A tryptophan on a strand marks the binding site on the target, a bacterial type II toxin-antitoxin system toxin of the PemK/MazF family. The site also includes small nonpolar side chains, a run of arginines and a serine-bearing loop.

Target sequence: MRRGKVWWVDFPEPARRRPAVVLTRDSACDVRSSLAVGPVTGTIRSIPVEVPLGPEQGLSVECVANLDDILTVPKKYFDERITVLSAVVMEQVEKVIALAVDIRID

Starting minibinder, 78 residues: SREFRRPYDALARHLLGFFPDDPEIRAALERLRREETLEALEAVVAVMRRRGVNLSGPEIRGDYERLRRLIEERRRAQ

Backbone model:
Amino acid sequence: MRRGKVWWVDFPEPARRRPAVVLTRDSACDVRSSLAVGPVTGTIRSIPVEVPLGPEQGLSVECVANLDDILTVPKKYFDERITVLSAVVMEQVEKVIALAVDIRID
Amino acid sequence: SREFRRPYDALARHLLGFFPDDPEIRAALERLRREETLEALEAVVAVMRRRGVNLSGPEIRGDYERLRRLIEERRRAQ
Repeated sequence: MRRGKVWWVDFPEPARRRPAVVLTRDSACDVRSSLAVGPVTGTIRSIPVEVPLGPEQGLSVECVANLDDILTVPKKYFDERITVLSAVVMEQVEKVIALAVDIRID
Repeated sequence: SREFRRPYDALARHLLGFFPDDPEIRAALERLRREETLEALEAVVAVMRRRGVNLSGPEIRGDYERLRRLIEERRRAQ
């Protein structure tokens, strides 16, 4: 389990199987029982808190990571790994998270 | 049938995972579940294309091809 991996996650409430990208730092991933994730959706709103993802990232759907809806999910609900996002894409994710929580990092 | 249901459920779970509240995807999937015909499968494909779903993706291609094969085999057996 590592930061930047995209997984199918069996969310319990409401019960839905949704793709999500792991945001928890690597040093915590092995020792924590729950991880922070950014949900991934094919419903694209084209707003600043979304990061575009698609076939270039190994996903079958043109979609977005929604960084305005970060969730903490127990590791037992992680079902199947889809892909791993590159460092370049994760840098964009990091900038968008800062935007979503109103932190300046420039 | 059970042979059809497994690849159908896999495809439906994949599409509804990315598009949980999409009525057009839901309607096309329901038609495919009910009819199990090439026409219903192609309706799902048409919606997938409009939504930017890549049929060549490894998660989808296998289930799509299996559904297509099962439909064609049943037609030949009639």

All structures and binding outcomes described here are computed, not measured.

In the starting model, the binder's first helix places H14 against target W8, and F18 among target W8, P19, V40, V61 and C63. Binder R13 and D21 form salt bridges with target D79 and R16, respectively. A binder loop spanning positions 52 to 54 pairs its backbone with that of target S60 and E62. Every substitution is made in the binder, and each trial is compared with the reference, the best design up to that point.

Trial 1 combines G to R at position 52 with E to T at position 59, and predicted binding stays about level. The loop glycine makes a backbone hydrogen bond with target E62, whereas the arginine only grazes target V61 and E62. The threonine gives up the glutamate's marginal contacts. Neither original interaction appears essential, and the starting design remains the reference.

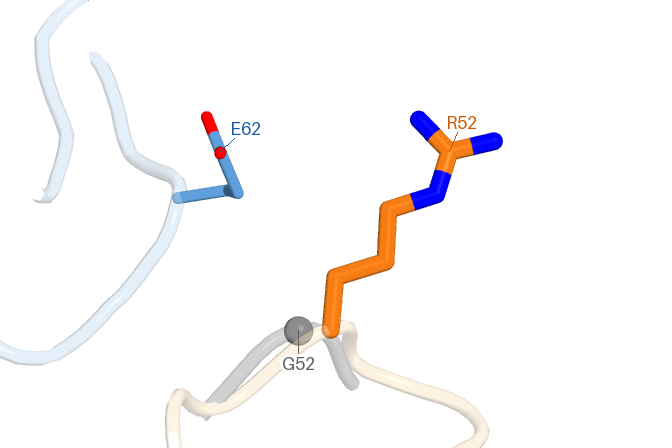
G to R at position 52 beside target E62, with the old side chain in gray, the new one in orange and the target in blue. These views use one predicted model apiece and draw its polar contacts as dashes; a bond that most other predictions lack is treated as absent in the text.

Trial 2 makes F to M at position 18 and F to S at position 19, and its computed affinity falls far behind the reference. F18 occupies the nonpolar patch around target W8, while F19 rests on target G42 and V61. The variant cannot be placed reliably. Removing both rings probably costs much of this packing, although their separate shares are unknown.

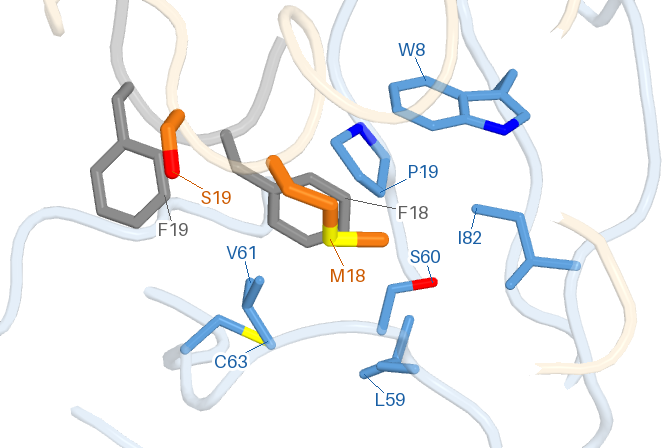
F to M at position 18 and F to S at position 19, with target W8, P19, V61 and C63.

With G to E at position 17 and G to A at position 52, the trial 3 binder is predicted to underperform the reference by a wide margin. Both glycines form hydrogen bonds through their backbones, G17 to target R18 and G52 to target E62. No dependable bound arrangement emerges for the variant. An added side chain may obstruct a close approach, even with target arginines nearby to complement the glutamate.

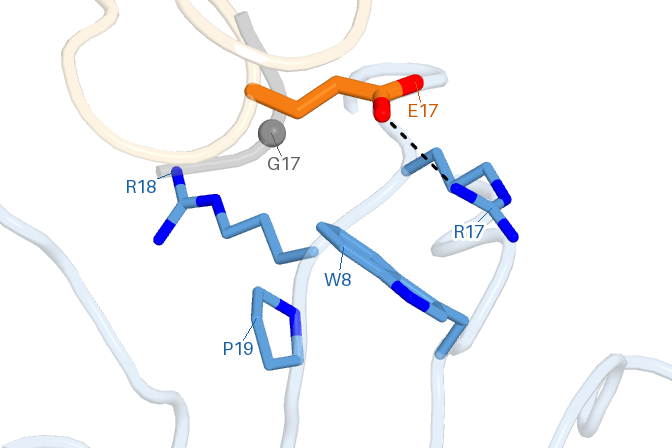
G to E at position 17, with target W8, R17, R18 and P19.

In trial 4, H to D at position 14 and I to P at position 60 are expected to weaken the complex. Binder H14 lies against target W8 and hydrogen bonds to target S60, which binder I60 only brushes. The new contacts are uncertain. Aspartate lacks a ring to set against the tryptophan, and proline may distort the binder's fourth helix, so either could be responsible.

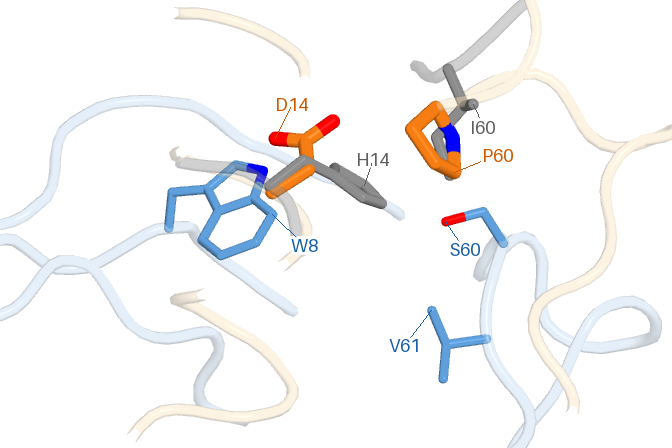
H to D at position 14 and I to P at position 60, with target W8, S60 and V61.

Trial 5, R to W at position 51 with G to S at position 52, amounts to a large downgrade in modelled binding. R51 has only a glancing contact with target E62, next to the backbone bond made by G52. The variant's position on the target is unresolved. The pair may disturb the turn out of the binder's third helix.

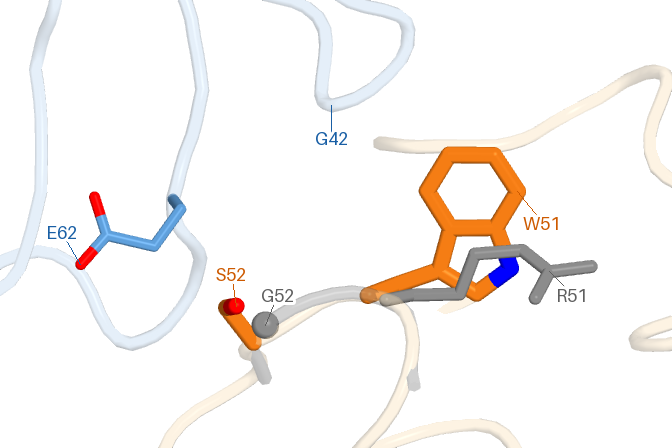
R to W at position 51 and G to S at position 52, overlaid on the earlier design's pose, with target G42 and E62.

The computed verdict on trial 6, E to Q at position 59, is essentially unchanged binding. Where the glutamate skims the surface, the neutral amide hydrogen bonds to target G58 and S60 and leans on target I82. Binder F18 meanwhile loses its backbone bond to target T41. The gains and the loss may offset each other, and the substitution is not kept.

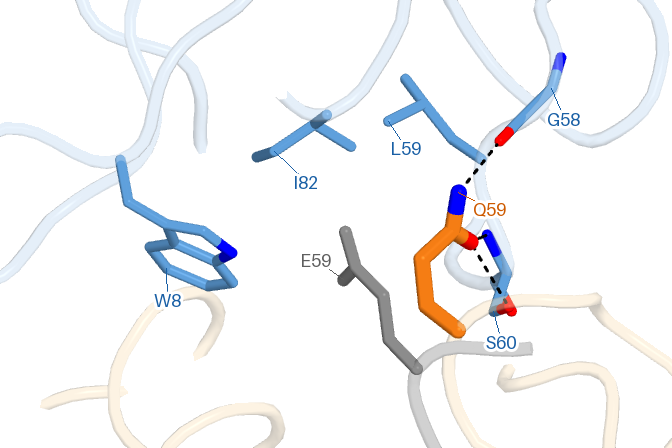
E to Q at position 59, with target W8, G58, S60 and I82.

Trial 7 introduces Y to H at position 8 and L to A at position 70, and predicted binding goes up. Neither helical position holds a steady contact with the target before or after. The one new interaction brings binder E59 near the like-charged target E80, so the contacts do not explain the gain. Both substitutions enter the new reference.

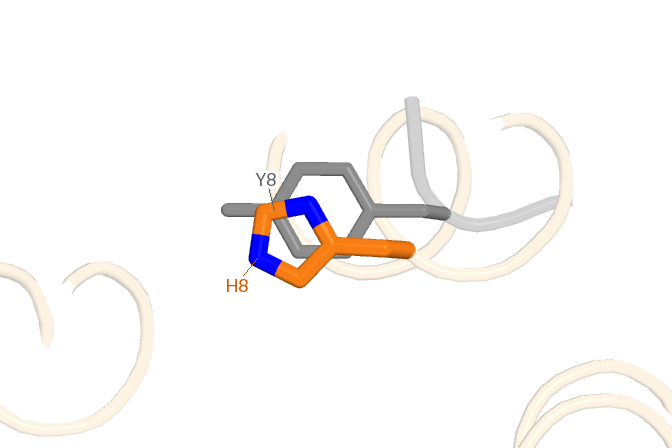
Y to H at position 8, with no target residue close enough to be drawn.

Trial 8 makes G to L at position 17 and F to W at position 18, and its modelled affinity comes out far behind. In this reference, G17 lightly touches target W8, R17, R18 and P19, and F18 sits in the nonpolar patch with its backbone bonded to target G42. The variant yields no trustworthy geometry. Both replacements are hydrophobic but larger, which suggests a shortage of room.

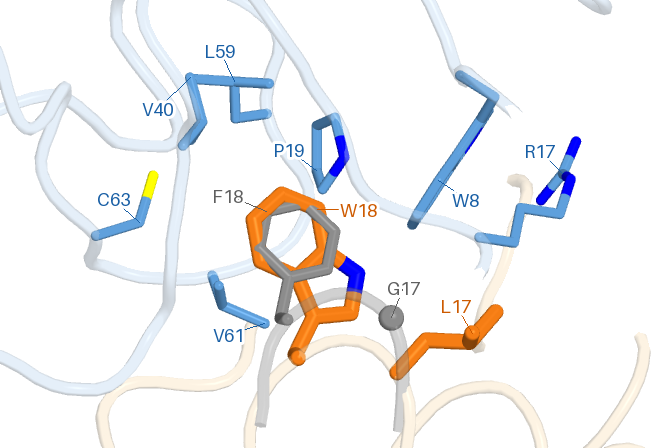
G to L at position 17 and F to W at position 18, with target W8, R17, P19, V40, V61 and C63.

With N to W at position 54 and G to H at position 57, the trial 9 binder is predicted to outbind the reference. The tryptophan retains the asparagine's contact with target P55 and its backbone bond to target S60, but no longer packs against that serine. The histidine, replacing a glycine with no stable contact, rests on target S60 and hydrogen bonds to the backbone of target G58. Wider coverage of this loop plausibly helps, though neither substitution is isolated. Both are carried forward.

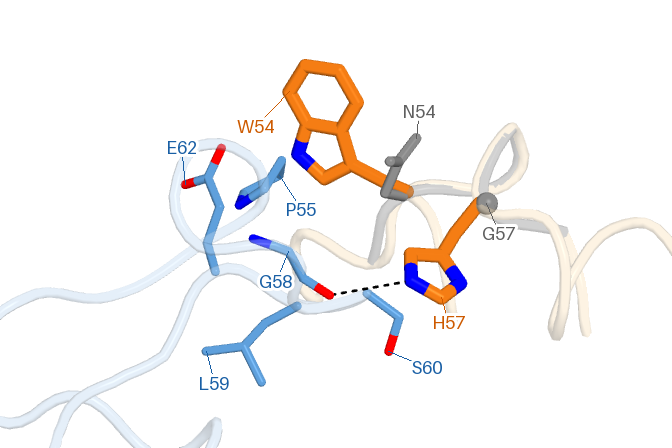
N to W at position 54 and G to H at position 57, with target P55, G58 and S60.

In trial 10, D to Y at position 21 and G to Y at position 52 are expected to weaken the complex greatly. The first removes the charge that pairs with target R16, and the second puts a large ring where the binder's backbone meets target E62. Since the variant has no reliable placement, the lost salt bridge and a disturbed loop both remain possible causes.

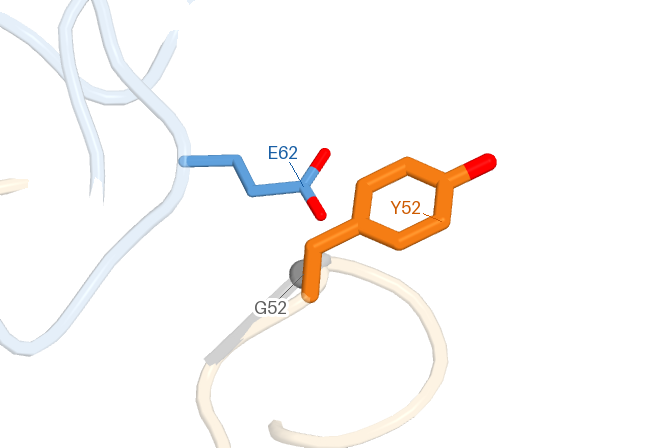
G to Y at position 52, overlaid on the earlier design's pose, with target E62.

Trial 11, D to N at position 63, reads as neutral for predicted binding. Neither residue engages the target consistently from this point on the fourth helix, so the charge probably matters little. Binder V53 loses its packing against target V61 at no evident cost. The reference is retained.

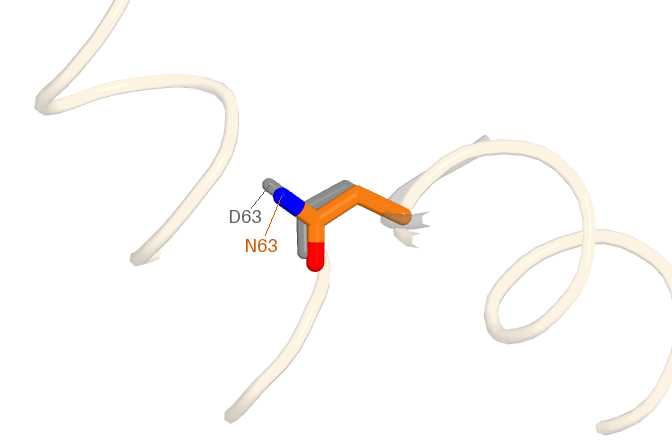
D to N at position 63, with no target residue near enough to appear.

The verdict on trial 12, R to E at position 13 with P to M at position 20, is sharply reduced binding in the model. Binder R13 lies along target R17 despite their shared charge, and binder P20 rests on target R16. Glutamate might seem a better partner for arginine, but the acidic target D79 is also nearby, and replacing proline may loosen the binder's loop. The variant's structure is too uncertain to distinguish these explanations.

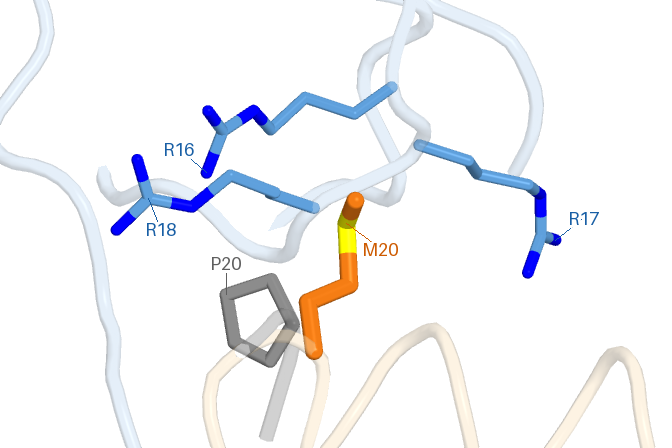
P to M at position 20, overlaid on the earlier design's pose, with target R16, R17 and R18.

Trial 13 pairs R to H at position 13 with V to T at position 53, and predicted binding drops steeply. Histidine lacks the reach of the arginine that lies against target R17, while threonine brings a hydroxyl to a nonpolar contact with target V61. Either could contribute, and the model offers no firm picture of the new interface.

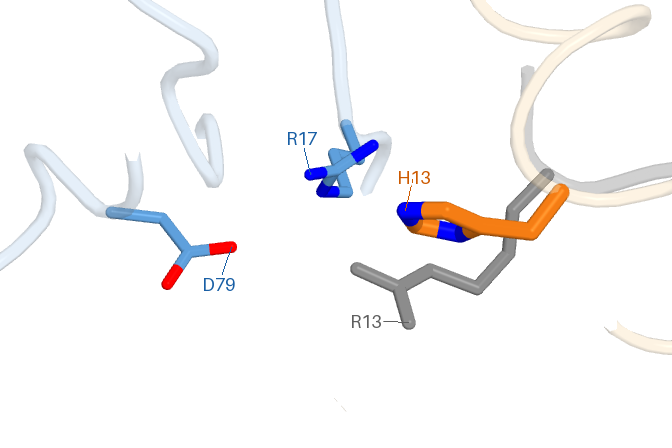
R to H at position 13, overlaid on the earlier design's pose, with target R17 and D79.

Trial 14 makes F to Y at position 19 alone, and its computed affinity trails the reference by a large margin. The phenylalanine contacts target G42 and V61, of which the tyrosine keeps only G42. Binder G52 also loses its backbone bond to target E62, although W54 gains packing against target S60. The added hydroxyl seems to fit poorly here and may displace the neighboring binder loop.

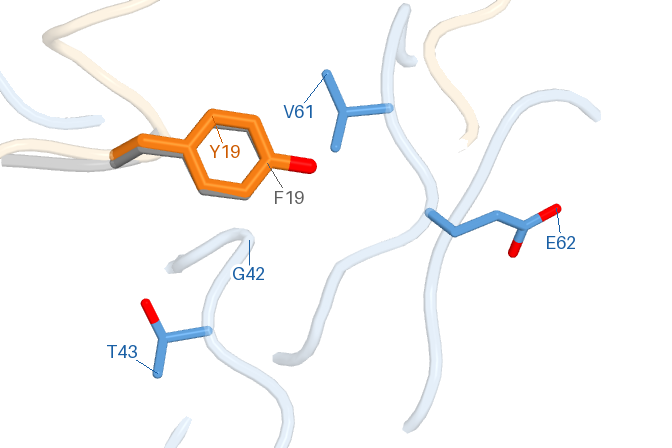
F to Y at position 19, with target G42, T43, V61 and E62.

With G to N at position 17, the trial 15 binder is predicted to fall far short of the reference. The asparagine presses against target W8 and R17, which the glycine only grazes. At the same time, binder H14 loses its packing on target W8, and binder R13 its contact with target R17. The new side chain probably props the helix away from the surface, a reading that also fits the variants carrying glutamate or leucine here.

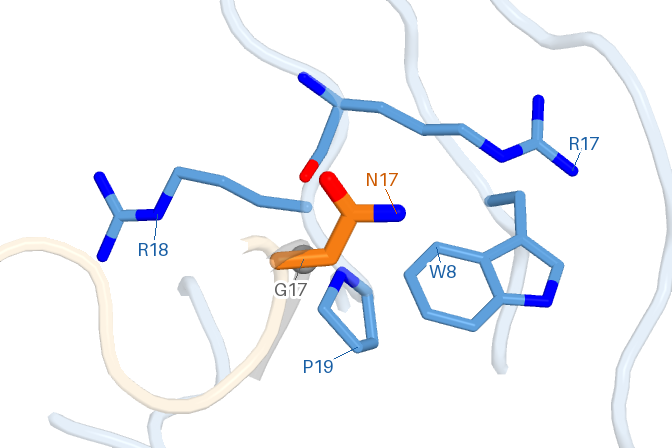
G to N at position 17, with target W8, R17, R18 and P19.

In trial 16, W to V at position 54 is expected to strengthen the complex. Valine preserves the contact with target P55 and the backbone bond to target S60, and adds packing against that serine. Binder V53 loses its contact with target V61. A compact, branched side chain may suit this backbone pairing better than a bulky indole. The variant becomes the reference.

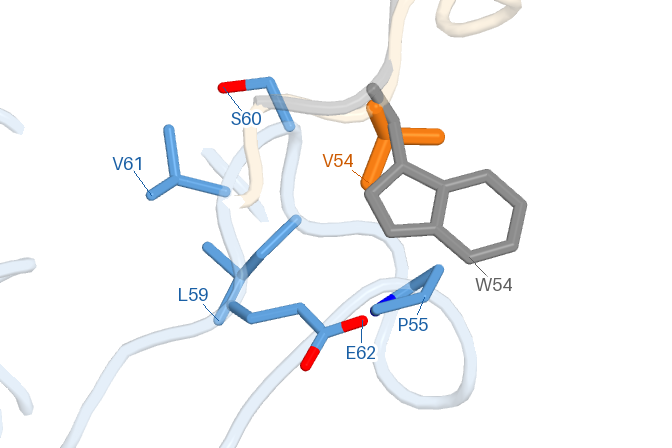
W to V at position 54, with target P55, S60 and V61.

Trial 17, H to F at position 57, is a downgrade in predicted binding. The phenyl ring lies across target G58, L59 and S60, and binder V53 regains target V61, but the histidine's hydrogen bond to the backbone of target G58 disappears. That polar interaction appears to be worth more than the added packing, and H57 stays.

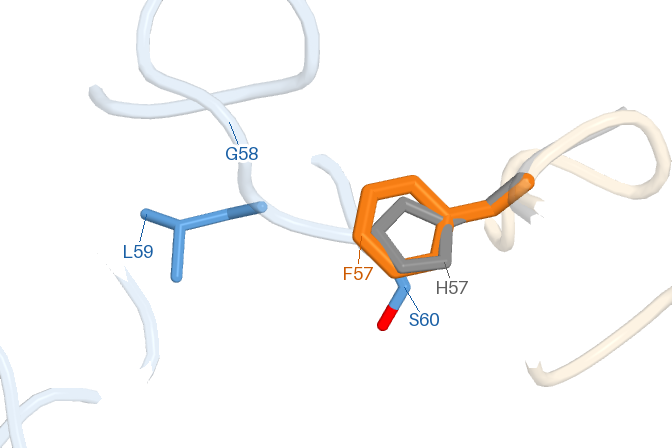
H to F at position 57, with target G58, L59 and S60.

The computed verdict on trial 18, F to I at position 18, is greatly reduced binding. The phenylalanine spans target W8, P19, V61 and C63, while the isoleucine variant cannot be docked with any certainty. Together with the methionine and tryptophan variants, which each carry a second substitution, this suggests that the patch selects for the size and shape of a phenyl ring as well as for hydrophobicity.

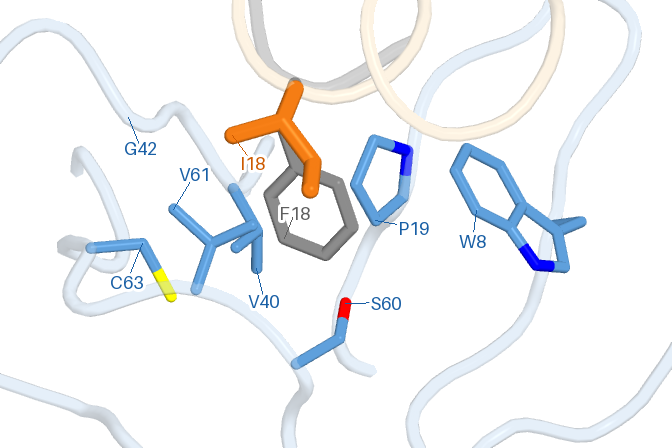
F to I at position 18, overlaid on the earlier design's pose, with target W8, P19, V61 and C63.

The best design overall is that of trial 16. It carries Y to H at position 8, N to V at position 54, G to H at position 57 and L to A at position 70. Its predicted binding is far better than that of the starting design, and its interface is modelled with confidence.

Final sequence: SREFRRPHDALARHLLGFFPDDPEIRAALERLRREETLEALEAVVAVMRRRGVVLSHPEIRGDYERLRRAIEERRRAQ

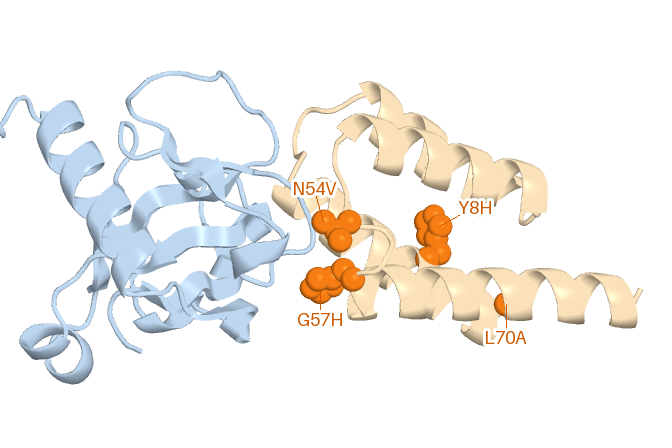
The whole final complex, with the target in pale blue, the binder in pale orange and the side chains that differ from the start as orange spheres.

The predictions favor a binder built around glycine at position 17 and phenylalanines at positions 18 and 19. The glycine appears to let the helix approach closely, F18 fills the patch between target W8, P19, V61 and C63, and F19 covers target G42 and V61. Around this core, the favored design keeps H14 against target W8 and S60, R13 against target R17 and D79, and P20 and D21 against target R16, although the evidence for these comes only from paired substitutions.

Along the target loop, the models favor backbone pairing with target S60 and E62, a compact valine at binder position 54 and a hydrogen-bonding histidine at position 57. Binder H8 and A70 help as a pair for reasons the contacts do not reveal, and positions 59 and 63 tolerate the polar replacements tried. The changes to avoid, according to the predictions, are adding a side chain at position 17, replacing the phenyl ring at 18, adding a hydroxyl at 19 and trading the hydrogen bond at 57 for nonpolar contact.